# Mutating a nanobody against a HigA family antidote protein

The target was an addiction module antidote protein of the HigA family, from unclassified Candidatus Rokubacteria.

Target sequence, possibly a single domain: MKPRHPIHPGEILLEEFLRPAGLHQRQLAAKLGWTAAKLNELVKGKRGVTADSALDLAKALGTSPELWMNLQMMWDLRRAEIRRKAS

Starting nanobody, numbered sequentially along the chain: QVQLVESGGGLVQAGDSLRLSCAASGRTTRIYAMGWFRQALGKEREFVAVISAGGRFTYYTDSVKGRFTISRDNAKNTVYLQMNSLKPEDTAVYYCARARRPFVENGRGEEEYNYWGQGTQVTVSS

Co-folded model of the target and the binder:
Amino acid sequence: MKPRHPIHPGEILLEEFLRPAGLHQRQLAAKLGWTAAKLNELVKGKRGVTADSALDLAKALGTSPELWMNLQMMWDLRRAEIRRKAS
Amino acid sequence: QVQLVESGGGLVQAGDSLRLSCAASGRTTRIYAMGWFRQALGKEREFVAVISAGGRFTYYTDSVKGRFTISRDNAKNTVYLQMNSLKPEDTAVYYCARARRPFVENGRGEEEYNYWGQGTQVTVSS
Repeated sequence: MKPRHPIHPGEILLEEFLRPAGLHQRQLAAKLGWTAAKLNELVKGKRGVTADSALDLAKALGTSPELWMNLQMMWDLRRAEIRRKAS
Repeated sequence: QVQLVESGGGLVQAGDSLRLSCAASGRTTRIYAMGWFRQALGKEREFVAVISAGGRFTYYTDSVKGRFTISRDNAKNTVYLQMNSLKPEDTAVYYCARARRPFVENGRGEEEYNYWGQGTQVTVSS
């Protein structure tokens, strides 16, 4: 059985797309038309994926936009669950 | 070109464990997700498990959750399937496959994979 662990979309981007391919954040930010700061915030988990960002990522990386939106949804749901337990 | 060669199959008793290996030759597989499928006699090939390029995301078909573990060693260009608590219904030819992308949110579709191994037989007797 796998523990259900929330994974921020930025972790997927960094660990599954950037690191294995040896791609630097600056290269991807340029391809996306994003500032380096926006991409870095996503990678660090400080910024979520919006629908517009999901469309940009899908185009740049050859994924569906739903991949990114589903990751964001699961992250948000898990965070809300944790907050409710802590209150 | 990449060639995928599965090994580690065999005949075992129910409750036993086996570890399948998938060695890739040729170009790297480390930037692609890798999956395992299986085909029982007279049935269509079905998805078993997938692991992302970086190894941080795994997904399993329901019937193997908690019993099977997919892993990879990118330095050896090898993917593994640890199969514990084997059942007769796990009897099948097991295939390794390389996906087209580093991460596949729904790895069940064979169309997500563009290279396939020859398969290794796993037979689980009761």

Every structure and outcome here was predicted by computer, and none was measured in an experiment.

## Step 1: p.Arg101Asn

Computed binding went up with p.Arg101Asn. In the nanobody's CDR3, Arg101 had only grazed target Gly62 and Thr63, and asparagine added just a faint touch on Leu61. A shorter, neutral side chain may have suited this edge, though such light contacts explained little. This design became the template, the base for further mutations.

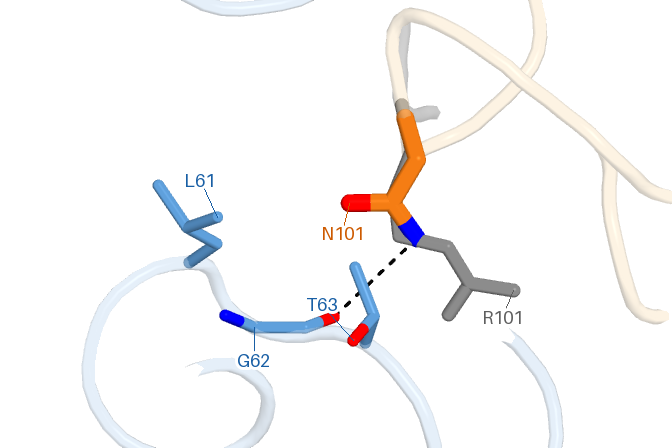
The p.Arg101Asn site, with the old side chain in gray, the new one in orange, and target Leu61, Gly62 and Thr63 in blue. Only one of the repeated predictions is pictured each time, with dashes for its possible hydrogen bonds; the text follows the consensus of the predictions, so the two can differ.

## Step 2: p.Phe103Val

The mutation p.Phe103Val was predicted to destabilize the complex severely. The CDR3 phenylalanine had rested against target Ile12, Glu16 and Leu71, whereas the valine variant could not be placed reliably. Valine was probably too short to cover this largely hydrophobic patch.

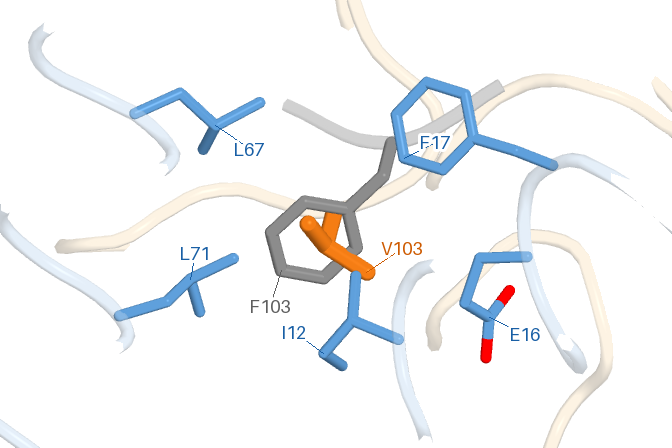
The p.Phe103Val site with target Ile12, Glu16, Phe17, Leu67 and Leu71.

## Step 3: p.Asn101Leu/p.Pro102Arg

With p.Asn101Leu/p.Pro102Arg, the modelled interface deteriorated sharply, and no dependable binding arrangement emerged. The nanobody's Asn101 had been peripheral, but its Pro102 had lain against target Glu16 and Phe17. Losing proline's rigid ring may have disturbed CDR3, although either mutation could have been responsible.

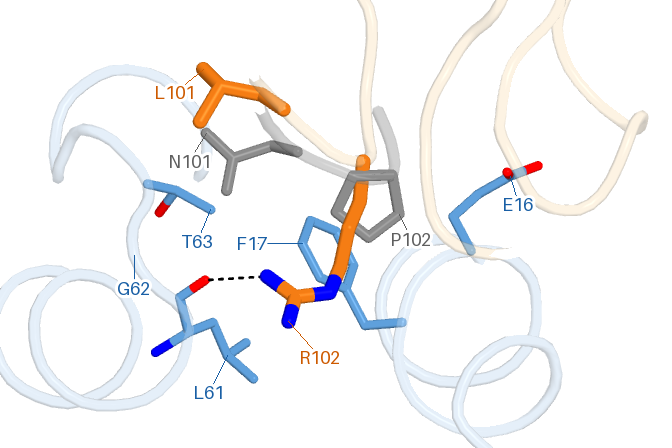
The p.Asn101Leu/p.Pro102Arg sites with target Glu16, Phe17, Leu61, Gly62 and Thr63.

## Step 4: p.Asn101Ser/p.Pro102Met

Computed binding fell steeply with p.Asn101Ser/p.Pro102Met. Serine made no lasting contact, and methionine kept proline's contact with target Phe17 but not with Glu16. The nanobody repositioned, rearranging CDR2: Gly55 and Arg56 gained backbone hydrogen bonds to target Glu16, Ala53 lost its own, and Phe57 left target Ile7.

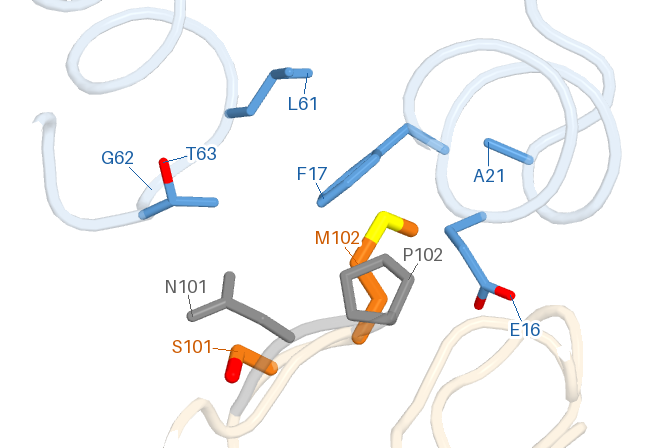
The p.Asn101Ser/p.Pro102Met sites with target Glu16, Phe17, Ala21, Leu61, Gly62 and Thr63.

## Step 5: p.Ser52Gln/p.Tyr59Arg

The CDR2 pair p.Ser52Gln/p.Tyr59Arg was expected to hurt badly, and left the nanobody's placement uncertain. Ser52 had hydrogen-bonded to target Glu16, while Tyr59 had no consistent partner. Glutamine may have been too long for serine's space, but its effect was not isolated.

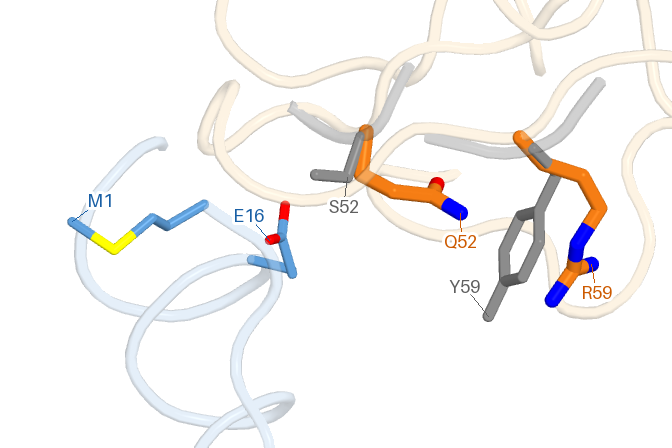
The p.Ser52Gln/p.Tyr59Arg sites with target Met1 and Glu16.

## Step 6: p.Gly55Arg

After p.Gly55Arg, computed binding was essentially unchanged. Like glycine, arginine at this CDR2 position only brushed target Glu16 and formed no salt bridge, so its side chain presumably faced solvent. The template kept glycine.

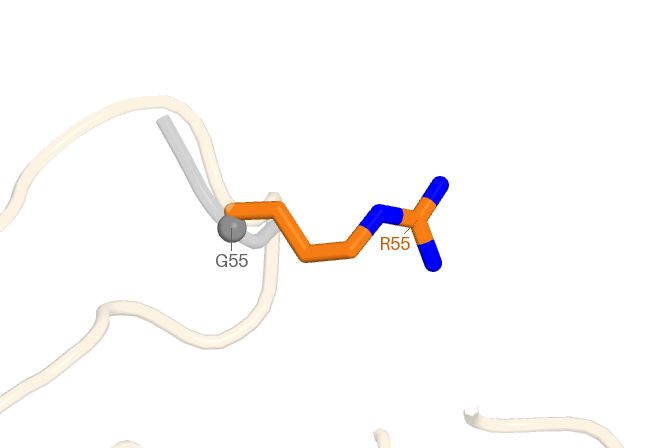
The p.Gly55Arg site, with no target residue close enough to be drawn.

## Step 7: p.Ser52Asn/p.Pro102Ile

Combining p.Ser52Asn/p.Pro102Ile greatly destabilized the predicted complex, which had no trustworthy arrangement. Both replaced residues had touched target Glu16, serine through a hydrogen bond, and proline had also met Phe17. Larger side chains may have crowded this area from either loop.

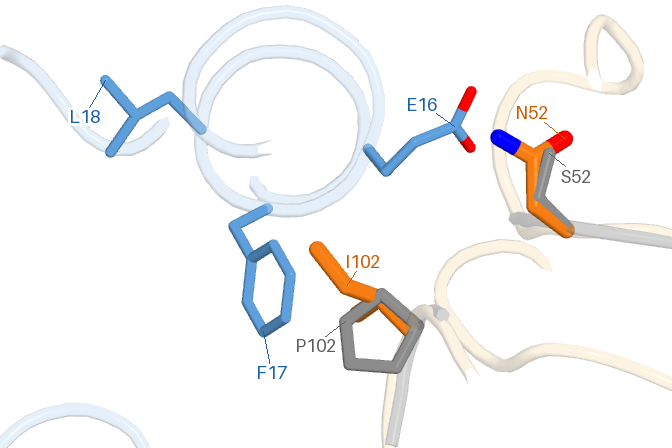
The p.Ser52Asn/p.Pro102Ile variant laid onto the template's pose, with target Glu16, Phe17 and Leu18.

## Step 8: p.Gly54His

On its own, p.Gly54His drove computed binding far down. The backbone of the nanobody's Gly54 had hydrogen-bonded to target Glu16, and with histidine no convincing complex was found. This part of CDR2 probably needed glycine's small size or backbone freedom.

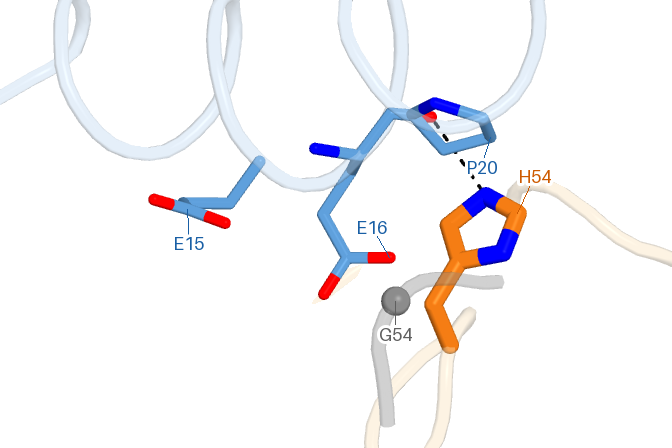
The p.Gly54His site with target Glu15, Glu16 and Pro20.

## Step 9: p.Arg30Leu/p.Asn101Tyr

The modelled interface deteriorated with p.Arg30Leu/p.Asn101Tyr. In CDR1, leucine lost arginine's faint contact with target Pro20. Tyr101 leaned on target Thr63 more firmly than asparagine had, but the nanobody's Glu105 lost its hydrogen bond to target Asn70, which may have outweighed that gain.

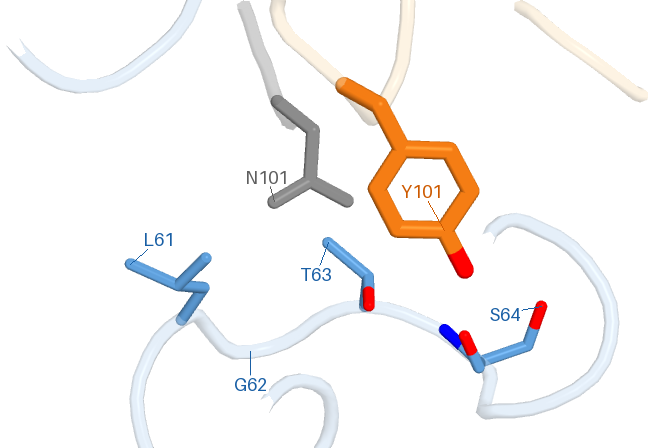
The p.Asn101Tyr site with target Leu61, Gly62, Thr63 and Ser64.

## Step 10: p.Asn101Asp

The substitution p.Asn101Asp was expected to hurt. Aspartate still skimmed target Gly62 and Thr63 but no longer Leu61, and the bond from nanobody Glu105 to target Asn70 again disappeared. Because aspartate resembles asparagine in shape, its negative charge was a likely cause.

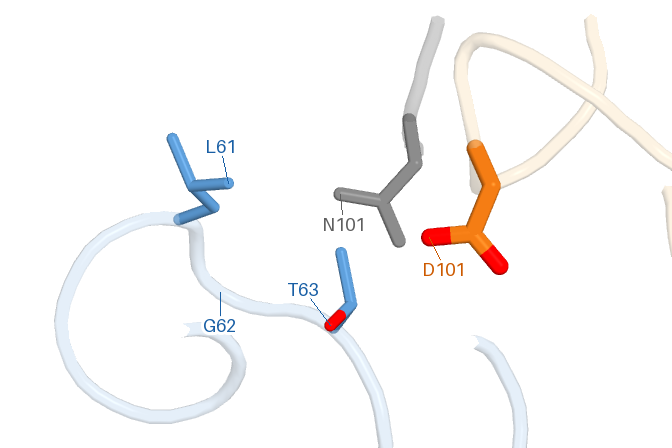
The p.Asn101Asp site with target Leu61, Gly62 and Thr63.

## Step 11: p.Ser52Arg/p.Phe103Tyr

A large drop in computed binding followed p.Ser52Arg/p.Phe103Tyr, and the complex could not be modelled with certainty. Arginine may have overfilled serine's place beside target Glu16, or tyrosine's hydroxyl may have fitted poorly where phenylalanine had met target Ile12 and Leu71.

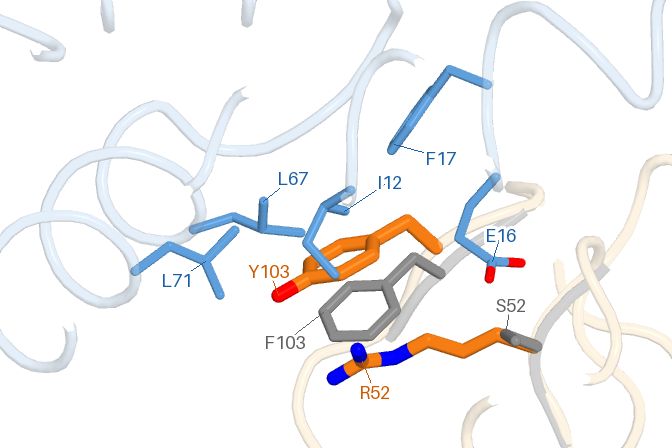
The p.Ser52Arg/p.Phe103Tyr variant laid onto the template's pose, with target Ile12, Glu16, Phe17, Leu67 and Leu71.

## Step 12: p.Arg56Tyr/p.Pro102Asn

With p.Arg56Tyr/p.Pro102Asn, the modelled interface improved greatly. In CDR2, Arg56 had formed a salt bridge with target Glu11 and touched Glu15. Tyrosine spread across target Ile7, Glu11, Ile12, Glu15 and Glu16, hydrogen-bonding to Glu11 and, through its backbone, to Glu16. In CDR3, Asn102 met target Pro20, where proline had met Glu16 and Phe17.

The nanobody also resettled, gaining backbone hydrogen bonds from Ile31 to target Pro20 and from Gly55 to target Glu16, while a few other contacts lapsed. Tyrosine's broad ring and polar tip plausibly suited this mixed surface, but neither mutation was tested alone. Both entered the template.

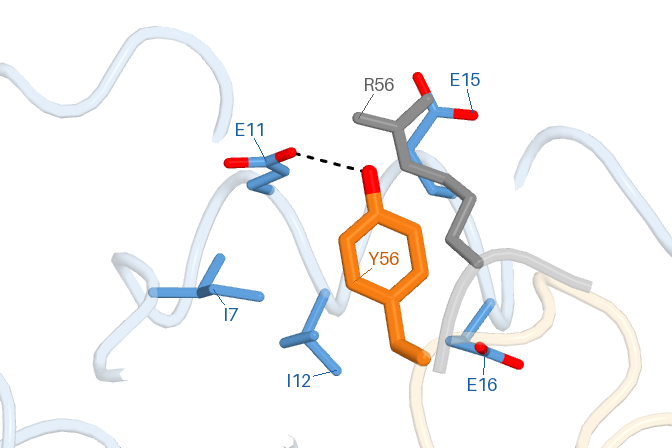
The p.Arg56Tyr site with target Ile7, Glu11, Ile12, Glu15 and Glu16.

## Step 13: p.Phe57Tyr/p.Glu105Arg

The pair p.Phe57Tyr/p.Glu105Arg was predicted to destabilize the complex heavily. In CDR2, Phe57 had contacted target Met1, Pro3, Ile12, Glu16 and Leu67, whereas tyrosine merely grazed Glu16. In CDR3, Glu105 had hydrogen-bonded to target Ser64, including its backbone, whereas arginine only brushed Met74. Two likely anchors thus went together, and the displaced nanobody also lost the bond between its Ile31 and target Pro20.

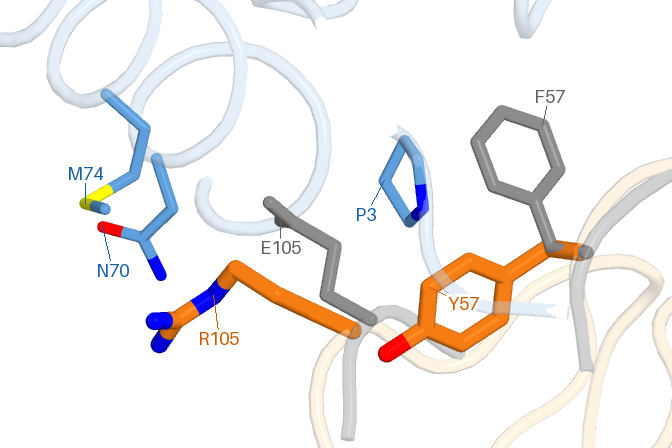
The p.Phe57Tyr/p.Glu105Arg sites, with the old binder laid onto the new pose beside target Pro3, Asn70 and Met74.

## Step 14: p.Arg30Gly/p.Thr58Ile

Computed binding rose with p.Arg30Gly/p.Thr58Ile. The nanobody's Arg30 had hydrogen-bonded to the backbone of target Ala21, while glycine only skimmed Pro20. In CDR2, isoleucine lost threonine's faint touch on target Lys2. These losses did not explain the gain, which may have come from altered loop shape. Both mutations joined the template.

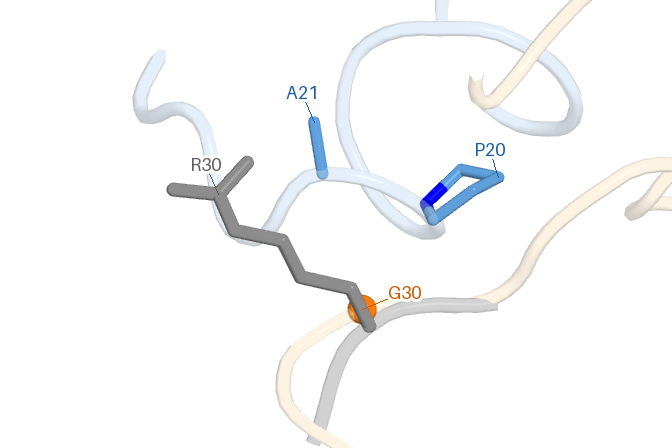
The p.Arg30Gly site with target Pro20 and Ala21.

## Step 15: p.Glu105Tyr

Introducing p.Glu105Tyr made the modelled interface deteriorate markedly. Glutamate had lain along target Thr63, Ser64 and Leu67 and hydrogen-bonded to Ser64, but tyrosine held no stable contact. The nanobody moved, and its Ile31 lost the backbone bond to target Pro20. A carboxylate, a good hydrogen-bond acceptor, seemed to suit this target loop much better than a bulky ring.

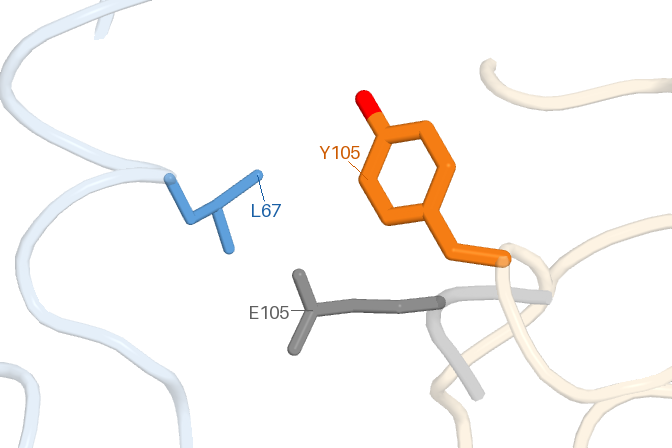
The p.Glu105Tyr site, with the old binder laid onto the new pose beside target Leu67.

## Step 16: p.Ile31Val/p.Gly55Tyr

Computed binding went down sharply with p.Ile31Val/p.Gly55Tyr. Valine preserved isoleucine's contact and backbone bond with target Pro20, and tyrosine preserved glycine's backbone bond to target Glu16. The contacts therefore left the decline unexplained.

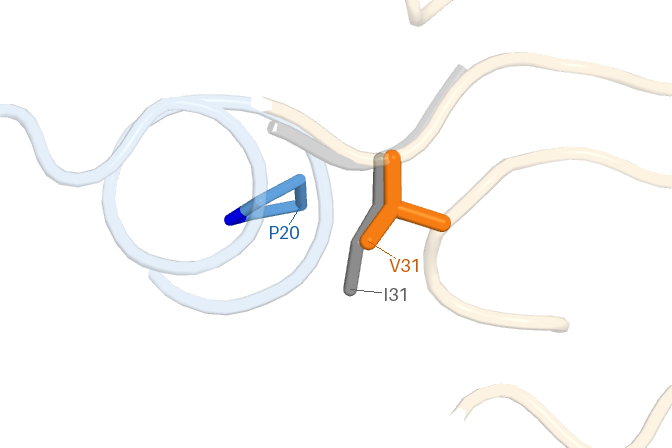
The p.Ile31Val site with target Pro20.

## Step 17: p.Ile31Tyr/p.Phe103Ile

The combination p.Ile31Tyr/p.Phe103Ile was expected to hurt. Tyr31 stayed against target Pro20 but lost the backbone bond, and Ile103 retained target Glu16 and Phe17 without reaching Leu67. The nanobody's Asn102 traded target Ala21 for Phe17 and a bond to the Glu16 backbone, apparently without making up for those losses. The template stayed as it was.

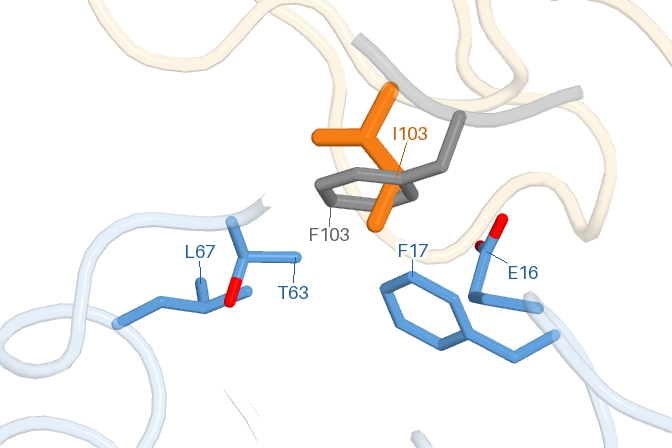
The p.Phe103Ile site with target Glu16, Phe17, Thr63 and Leu67.

## What the predictions favored

The best design came from step 14 and carried p.Arg30Gly/p.Arg56Tyr/p.Thr58Ile/p.Asn101 in its loops together with Asn102, the last two arising from p.Arg101Asn and p.Pro102Asn. Its interface was confidently modelled, and its computed binding was far above that of the starting nanobody.

Final sequence: QVQLVESGGGLVQAGDSLRLSCAASGRTTGIYAMGWFRQALGKEREFVAVISAGGYFIYYTDSVKGRFTISRDNAKNTVYLQMNSLKPEDTAVYYCARARNNFVENGRGEEEYNYWGQGTQVTVSS

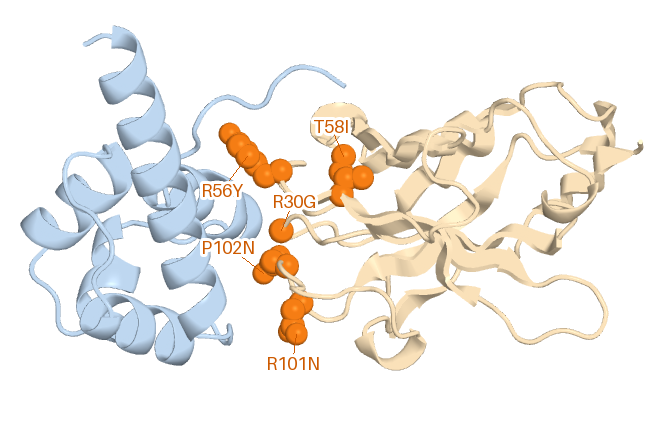
The final complex, with the target in pale blue, the nanobody in pale orange, and side chains that differ from the start as orange spheres.

The predictions favored a CDR2 closely fitted around target Glu16, which took hydrogen bonds from Ser52 and the backbones of nanobody residues 53 to 56. Small residues suited positions 52 and 54: every enlargement fared much worse, though only 54 was tested alone.

The best model placed nanobody Tyr56 across the helical target residues Glu11, Ile12, Glu15 and Glu16, with Phe57 and Phe103 covering the hydrophobic surface of target Ile12, Phe17 and Leu67. At the edges, nanobody Ile31 held target Pro20, Glu105 hydrogen-bonded to target Ser64, and neutral asparagines served at 101 and 102.

The predictions argued against shrinking Phe103, placing a negative charge at 101, or exchanging Glu105 for a bulky residue. Adding a hydroxyl to either phenylalanine also looked risky, although both changes were tried only alongside another mutation.